The starting design is a nanobody (VHH) modelled with its CDR loops against a largely helical face of the target, a RusA family crossover junction endodeoxyribonuclease from Sphingomonadales. Structures and changes in binding are all computed, and none has been checked by experiment. Each chain is numbered sequentially, without an antibody numbering scheme.

Target sequence: MRVTLDADPKPTPRPRARVIAVKGRRPLASFYSPKEYKTWQTHVGKLLAGCEAPPAPLEGPLRVELVFTAERPKTTKLPHPRPDLDNLVKAVLDVVTSDGRFWIDDAQVSELCARKQWGEAGKIELLIGEA

Starting design: QVQLQESGGGLEQAGDSLRLSCAASGLTFSLAHMGWFRQAPGKEREFVAYIRAFDYDTYYTNSVKGRFTISRDNAKNTVYLQMNSLKPEDTAVYYCARVLGLNPQPSVSEVAYWGQGTQVTVSS

In silico complex, binder last:
Amino acid sequence: MRVTLDADPKPTPRPRARVIAVKGRRPLASFYSPKEYKTWQTHVGKLLAGCEAPPAPLEGPLRVELVFTAERPKTTKLPHPRPDLDNLVKAVLDVVTSDGRFWIDDAQVSELCARKQWGEAGKIELLIGEA
Amino acid sequence: QVQLQESGGGLEQAGDSLRLSCAASGLTFSLAHMGWFRQAPGKEREFVAYIRAFDYDTYYTNSVKGRFTISRDNAKNTVYLQMNSLKPEDTAVYYCARVLGLNPQPSVSEVAYWGQGTQVTVSS
């Protein structure tokens, strides 16, 4: 089944190892925006809730394909969006698991293919099938 | 397998307080939207309270607003219902539920898993 979410991809925050403060540097807490991430989760969750879902959560091993499209800034020279792909993947799998209509647990994801790319607008494309 | 186990039900007098607990296993609790439903004798199961996984926003049916408080402890995989100022009309079997989606007034059709239920009886 195919799902398209018109939203900017956002990476899940990762806990860092304990960091000794460096003179002139901001504290570790300033690198995390738990409220901003929760706001993104709620926004994408609402988009997903508006999407058609299977009659019951899918069972057994699943194959998931993901395409993350980020809007290209006019000034960037990067050939790809900056966020780490694995963090983008985890963020979306968590939202789908929270929704609960598509699968029971993301542990069912046995095959995963993902990519990130520049485009004209933020988009998350999800393909779910049998592994 | 998903298991939801309620506890804390009992016989109370009107005006008393009671706290229900629901221990969950077989799911990633920190990602699960959770709720409480109730069923009085001869009536359909109805929504009581709902708490979201991400922002912990809470929603209640009108008849319990201001009296009941839903909360969660992700470290204990447990959702709670604090019931204050109990009334005889609160008498019902209370069910813990894993709620699908984000409807702030979820229906029974939006529940994936139910607990066994716990009886709450409020005498006048």
């Amino acid at each position: 089944m195919r799902v398209t979410l018109d939203a900017d991809p956002k990476p899940t925050p990762r806990p860092r190892a304990r960091v000794i403060a460096v003179k002139g540097r901001r504290p570790l807490a300033s690198f995390y925006s738990p409220k901003e991430y929760k706001t993104w989760q709620t926004h994408v969750g609402k988009l997903l809730a508006g999407c058609e879902a299977p009659p019951a959560p899918l069972e057994g091993p699943l194959r998931v394909e993901l395409v993350f499209t980020a809007e290209r800034p006019k000034t960037t020279k990067l050939p790809h969006p900056r966020p780490d792909l694995d963090n983008l993947v985890k963020a979306v799998l968590d939202v789908v698991t929270s929704d609960g209509r598509f699968w029971i647990d993301d542990a069912q994801v046995s095959e995963l293919c993902a990519r990130k790319q520049w485009g004209e607008a933020g988009k998350i494309e999800l393909l779910i099938g049998e592994a | 397998q998903v298991q939801l186990q309620e506890s804390g039900g009992g016989l109370e007098q009107a005006g008393d307080s009671l706290r229900l607990s629901c221990a969950a296993s077989g799911l990633t609790f920190s990602l699960a939207h959770m709720g409480w439903f109730r069923q009085a004798p001869g009536k359909e199961r109805e929504f009581v309270a709902y708490i979201r996984a991400f922002d912990y926003d809470t929603y209640y049916t009108n008849s319990v607003k201001g009296r009941f408080t839903i909360s969660r402890d992700n470290a204990k995989n447990t959702v709670y219902l604090q019931m204050n100022s109990l009334k005889p009309e609160d008498t019902a079997v209370y069910y813990c539920a894993r709620v699908l989606g984000l409807n702030p007034q979820p229906s029974v059709s939006e529940v994936a898993y139910w607990g066994q239920g716990t009886q709450v009886t409020v005498s006048s």

In CDR1, T28 hydrogen-bonds to target D105, L31 rests against target D94 and T97 with its backbone bonded to target S98, and H33 also meets S98. In CDR2, F54 lies across target Q41, V95 and S98, D55 hydrogen-bonds to target T42, and R52 sits near target K46. In CDR3, R98 bonds to the backbone of target T97 and S98, L100 leans on target G100 and R101, G101 pairs backbone to backbone with target D99, and L102 covers target G45 and K46. Every edit is made to the running best, initially this design.

The first trial, L to W at position 100, scores far below the starting design. The leucine fits against the target loop at G100 and R101, whereas the tryptophan variant cannot be placed reliably. The indole is probably too bulky for that spot, and L100 stays.

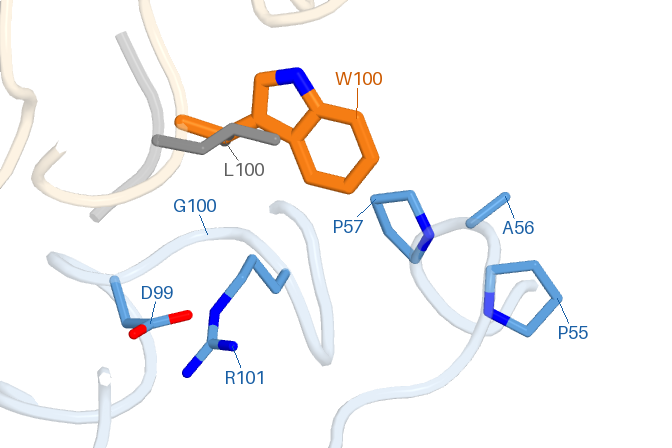
L to W at position 100 beside target D99, G100 and R101, with the old side chain in gray, the new one in orange and target residues in blue. Here and below, any dashes link polar atoms that lie close in one sampled model; the text goes by what most predictions agree on, which may be fewer bonds.

In trial 2, S to T at position 107 scores level with the running best. Neither side chain at this CDR3 position makes lasting contact with the target, so the extra methyl group has little to act on. The edit is not retained.

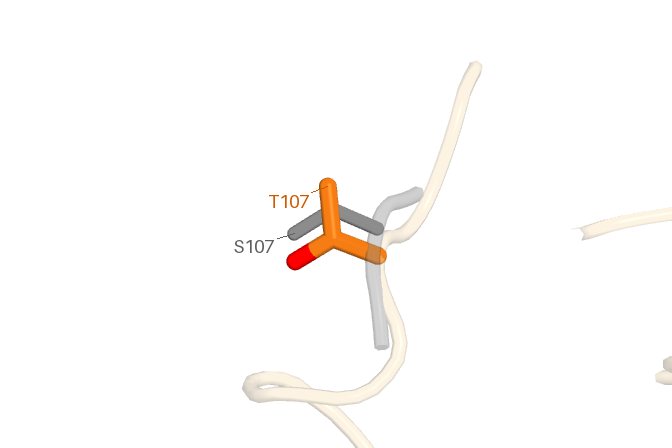
S to T at position 107, with no target residue close enough to draw.

Y to G at position 56, in trial 3, leaves the predicted outcome essentially unchanged. This CDR2 position has no persistent target contact before or after, which may explain why a whole aromatic ring is dispensable. The running best keeps Y56.

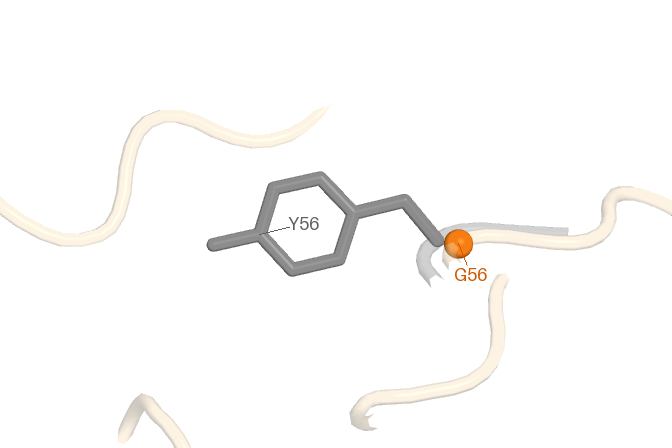
Y to G at position 56, with no target residue within drawing range.

Trial 4 changes T to R at position 28 and is computed to be favorable. The threonine's hydrogen bond to target D105 gives way to salt bridges with target D94 and D106. Arginine's reach and positive charge suit these carboxylates, apparently enough to outweigh the nearby positive charge of target K90. This variant becomes the running best.

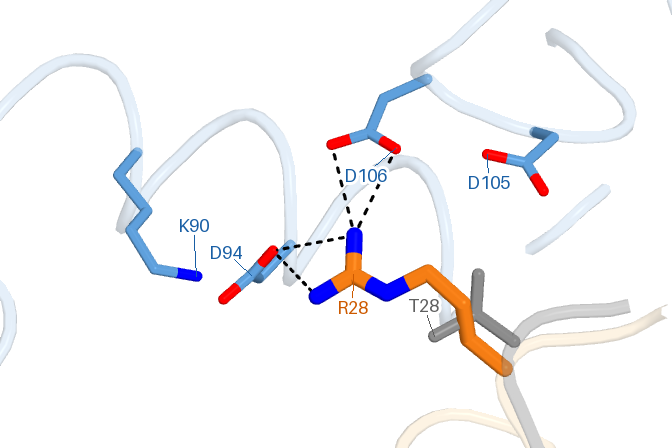
T to R at position 28, with target K90, D94, D105 and D106.

L to N at position 31, in trial 5, is computed to be strongly unfavorable. The leucine lies against target D94, T97 and S98, and with asparagine no dependable binding arrangement emerges. Although these target residues are polar, their carbon atoms offer a packing surface that a nonpolar side chain likely covers better than an amide. L31 remains.

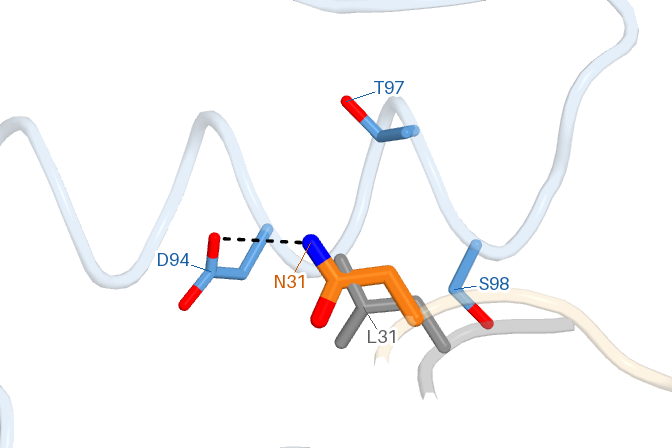
L to N at position 31, with target D94, T97 and S98.

With L to E at position 100, trial 6 falls far below the running best. The glutamate still touches target R101 but loses the contact with target G100, and forms no salt bridge despite the opposite charges. Together with the tryptophan result, this suggests that the site prefers a nonpolar side chain of moderate size. The edit is dropped.

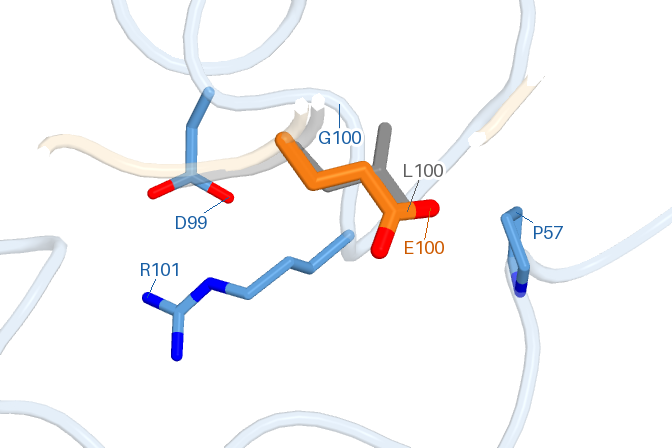
L to E at position 100, with target P57, D99, G100 and R101.

Trial 7 combines H to N at position 33 with S to T at position 107, and the pair scores above the running best. H33 hydrogen-bonds to target S98 in the preceding model, while N33 only grazes it, and position 107 remains out of contact. Because T107 alone is neutral in trial 2, N33 is the likelier contributor, but it is not tested alone and the contacts do not explain the gain. Both edits are carried forward.

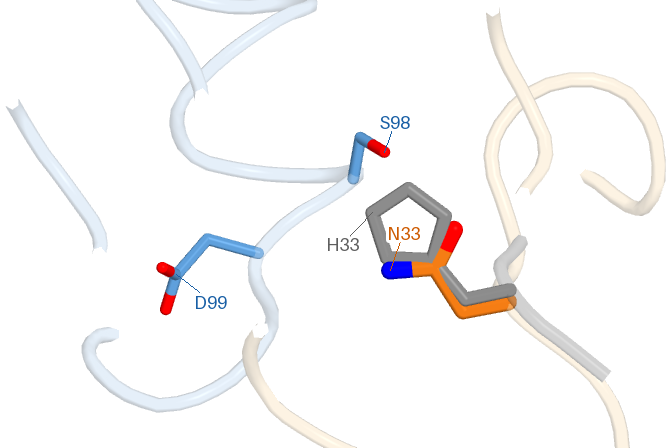
H to N at position 33, with target S98 and D99.

In trial 8, G to E at position 101 is computed to be very unfavorable. The glycine's backbone hydrogen-bonds to that of target D99, and the glutamate variant has no well-defined placement. Such a close approach may leave no room for a side chain, particularly an acidic one beside an aspartate. The binder keeps G101.

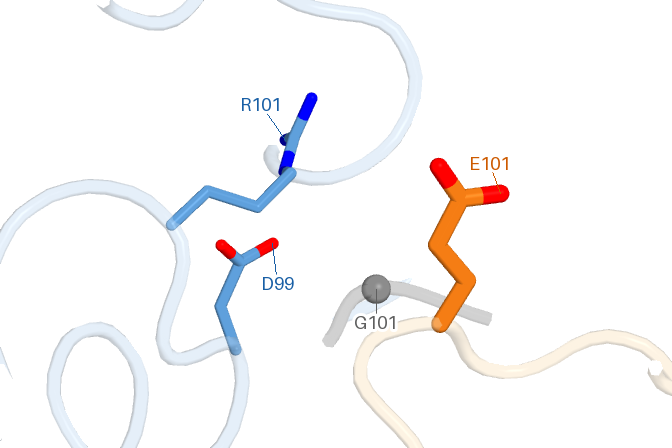
G to E at position 101, with target D99 and R101.

R to D at position 98 puts trial 9 far below the running best. The arginine donates hydrogen bonds to the backbone of target T97 and S98, near the end of a helix where carbonyl oxygens are typically exposed. Aspartate is shorter and cannot donate in this way, which may be why the modelled complex becomes uncertain. The arginine is retained.

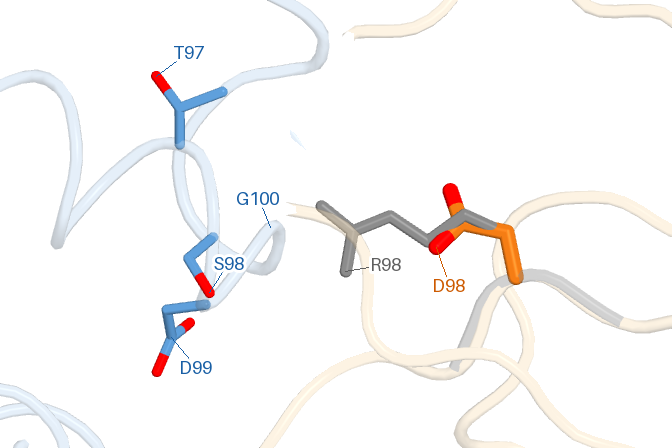
R to D at position 98, with the variant laid onto the earlier design's pose beside target T97, S98, D99 and G100.

Trial 10, F to R at position 54, also scores far lower. The phenylalanine spans target Q41, V95 and S98, and its backbone bonds to target K38. With arginine, the prediction settles on no trustworthy complex, plausibly because a flexible, charged chain replaces a flat nonpolar ring against the valine. F54 is kept.

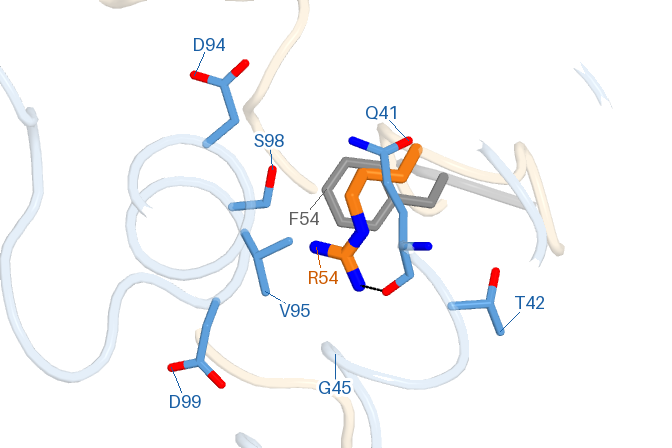
F to R at position 54, with target residues including Q41, V95 and S98.

For R to Y at position 98, in trial 11, the computed effect is strongly unfavorable. The variant cannot be positioned with confidence, and no substitute is seen for the arginine's bonds to the backbone of target T97 and S98. Since neither aspartate nor tyrosine serves, the site seems to need arginine's combination of reach, positive charge and hydrogen-bond donors. The running best is unchanged.

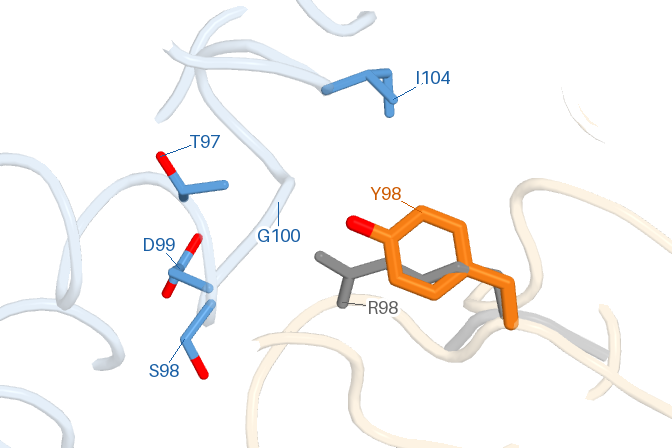
R to Y at position 98, with target T97, S98, D99, G100 and I104.

D to Y at position 55, in trial 12, scores far below the running best. The aspartate by now only brushes target T42, whereas the tyrosine lies against target K38 and T39 and hydrogen-bonds to T39 and to the backbone of K35 and T39. Binder R52 also ceases to sit near target K46. These seemingly helpful changes do not account for the result, though the large ring may shift how CDR2 sits. D55 stays.

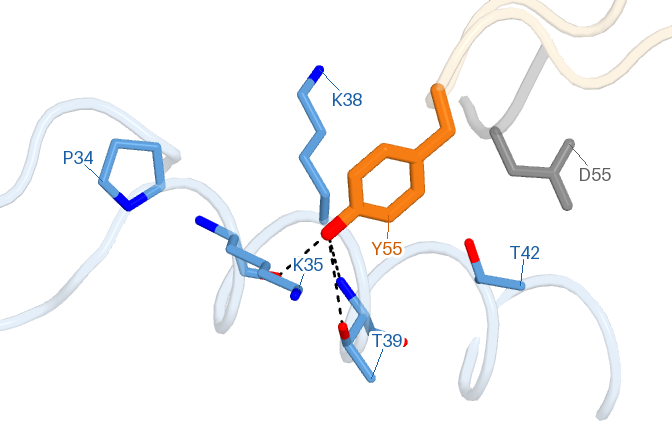
D to Y at position 55, with target P34, K35, K38, T39 and T42.

In trial 13, A to S at position 53 is computed to be unfavorable. A faint contact with target S98 becomes a hydrogen bond, but that bond may not repay the cost of stripping water from the new hydroxyl. The alanine is kept.

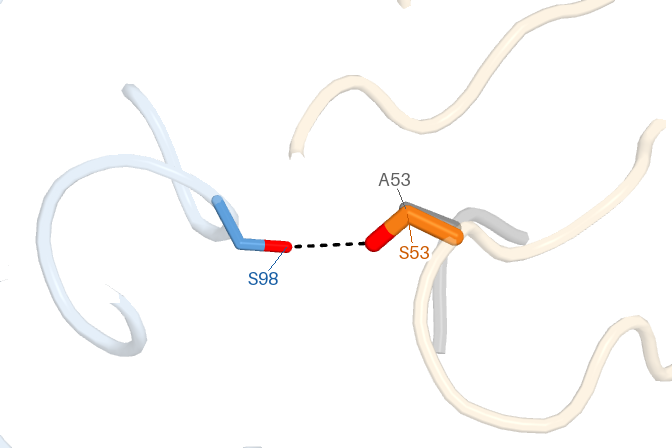
A to S at position 53, with target S98.

Trial 14, F to L at position 54, scores below the running best. Leucine still meets target Q41 and S98, but the contact with target V95 and the backbone bond to target K38 disappear, as does the proximity of binder R52 to target K46. The drop is milder than with arginine, suggesting that nonpolar character helps and the full ring fills the site better. The edit is set aside.

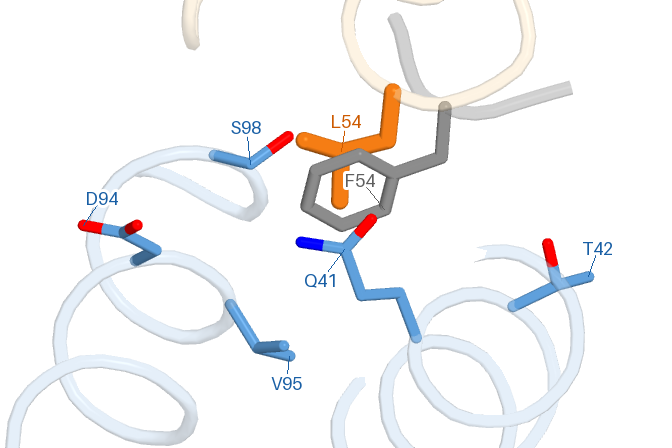
F to L at position 54, with target Q41, T42, D94, V95 and S98.

R to W at position 28, in trial 15, is computed to be highly unfavorable. Tryptophan cannot form the arginine's salt bridges with target D94 and D106, and the model no longer gives a credible arrangement. As even the original small threonine supports a complex, bulk in this charged patch probably adds to the penalty. R28 remains.

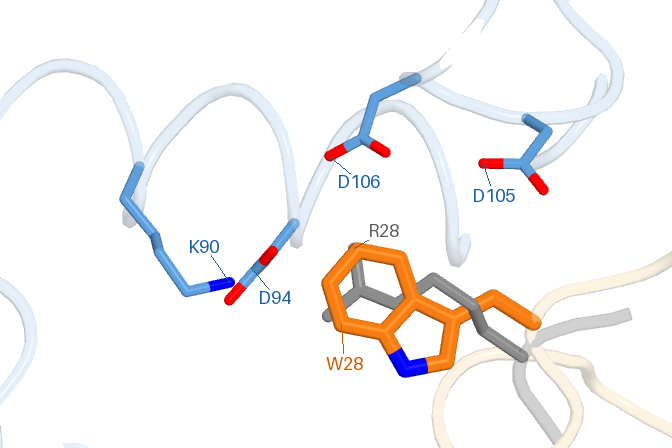
R to W at position 28, with target K90, D94, D105 and D106.

With R to T at position 52, trial 16 scores above the running best. The arginine sits near the like charge of target K46, while the threonine has no regular target contact. The gain plausibly comes from relieving repulsion without disturbing the neighboring CDR2 contacts, and the edit is adopted.

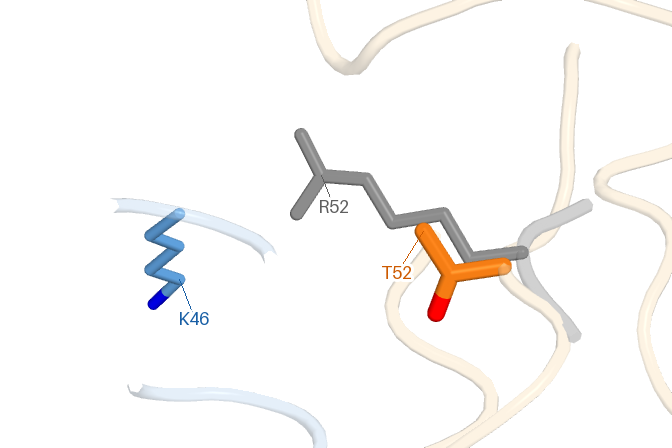
R to T at position 52, with target K46.

This variant is the overall best, scoring far above the starting design with a confidently predicted interface. It carries T to R at position 28, H to N at position 33, R to T at position 52 and S to T at position 107.

Final design: QVQLQESGGGLEQAGDSLRLSCAASGLRFSLANMGWFRQAPGKEREFVAYITAFDYDTYYTNSVKGRFTISRDNAKNTVYLQMNSLKPEDTAVYYCARVLGLNPQPTVSEVAYWGQGTQVTVSS

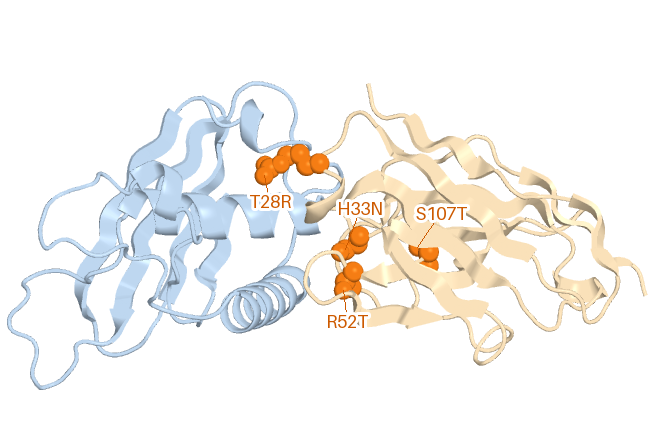
The whole final complex, with the target in pale blue, the binder in pale orange and the side chains that differ from the start as orange spheres.

The predictions favor a binder that closely follows the target's stretch from D94 to D106. They favor arginine at binder position 28 for target D94 and D106, and arginine at position 98 for the backbone of target T97 and S98. The preferred nonpolar contacts are leucine at position 31 against target D94, T97 and S98, phenylalanine at 54 over target Q41, V95 and S98, and leucine at 100 beside target G100. Glycine at position 101 suits the backbone pairing with target D99. Binder L102 also lies against target K46 and A49, although it is never varied.

Around this core, the predictions favor a small neutral residue at binder position 52, alanine over serine at 53, aspartate over tyrosine at 55 and, tentatively, asparagine at 33, while positions 56 and 107 appear tolerant. They argue against positive charge facing target K46, polar or charged replacements for the nonpolar contacts, and large rings at binder positions 28, 55, 98 and 100.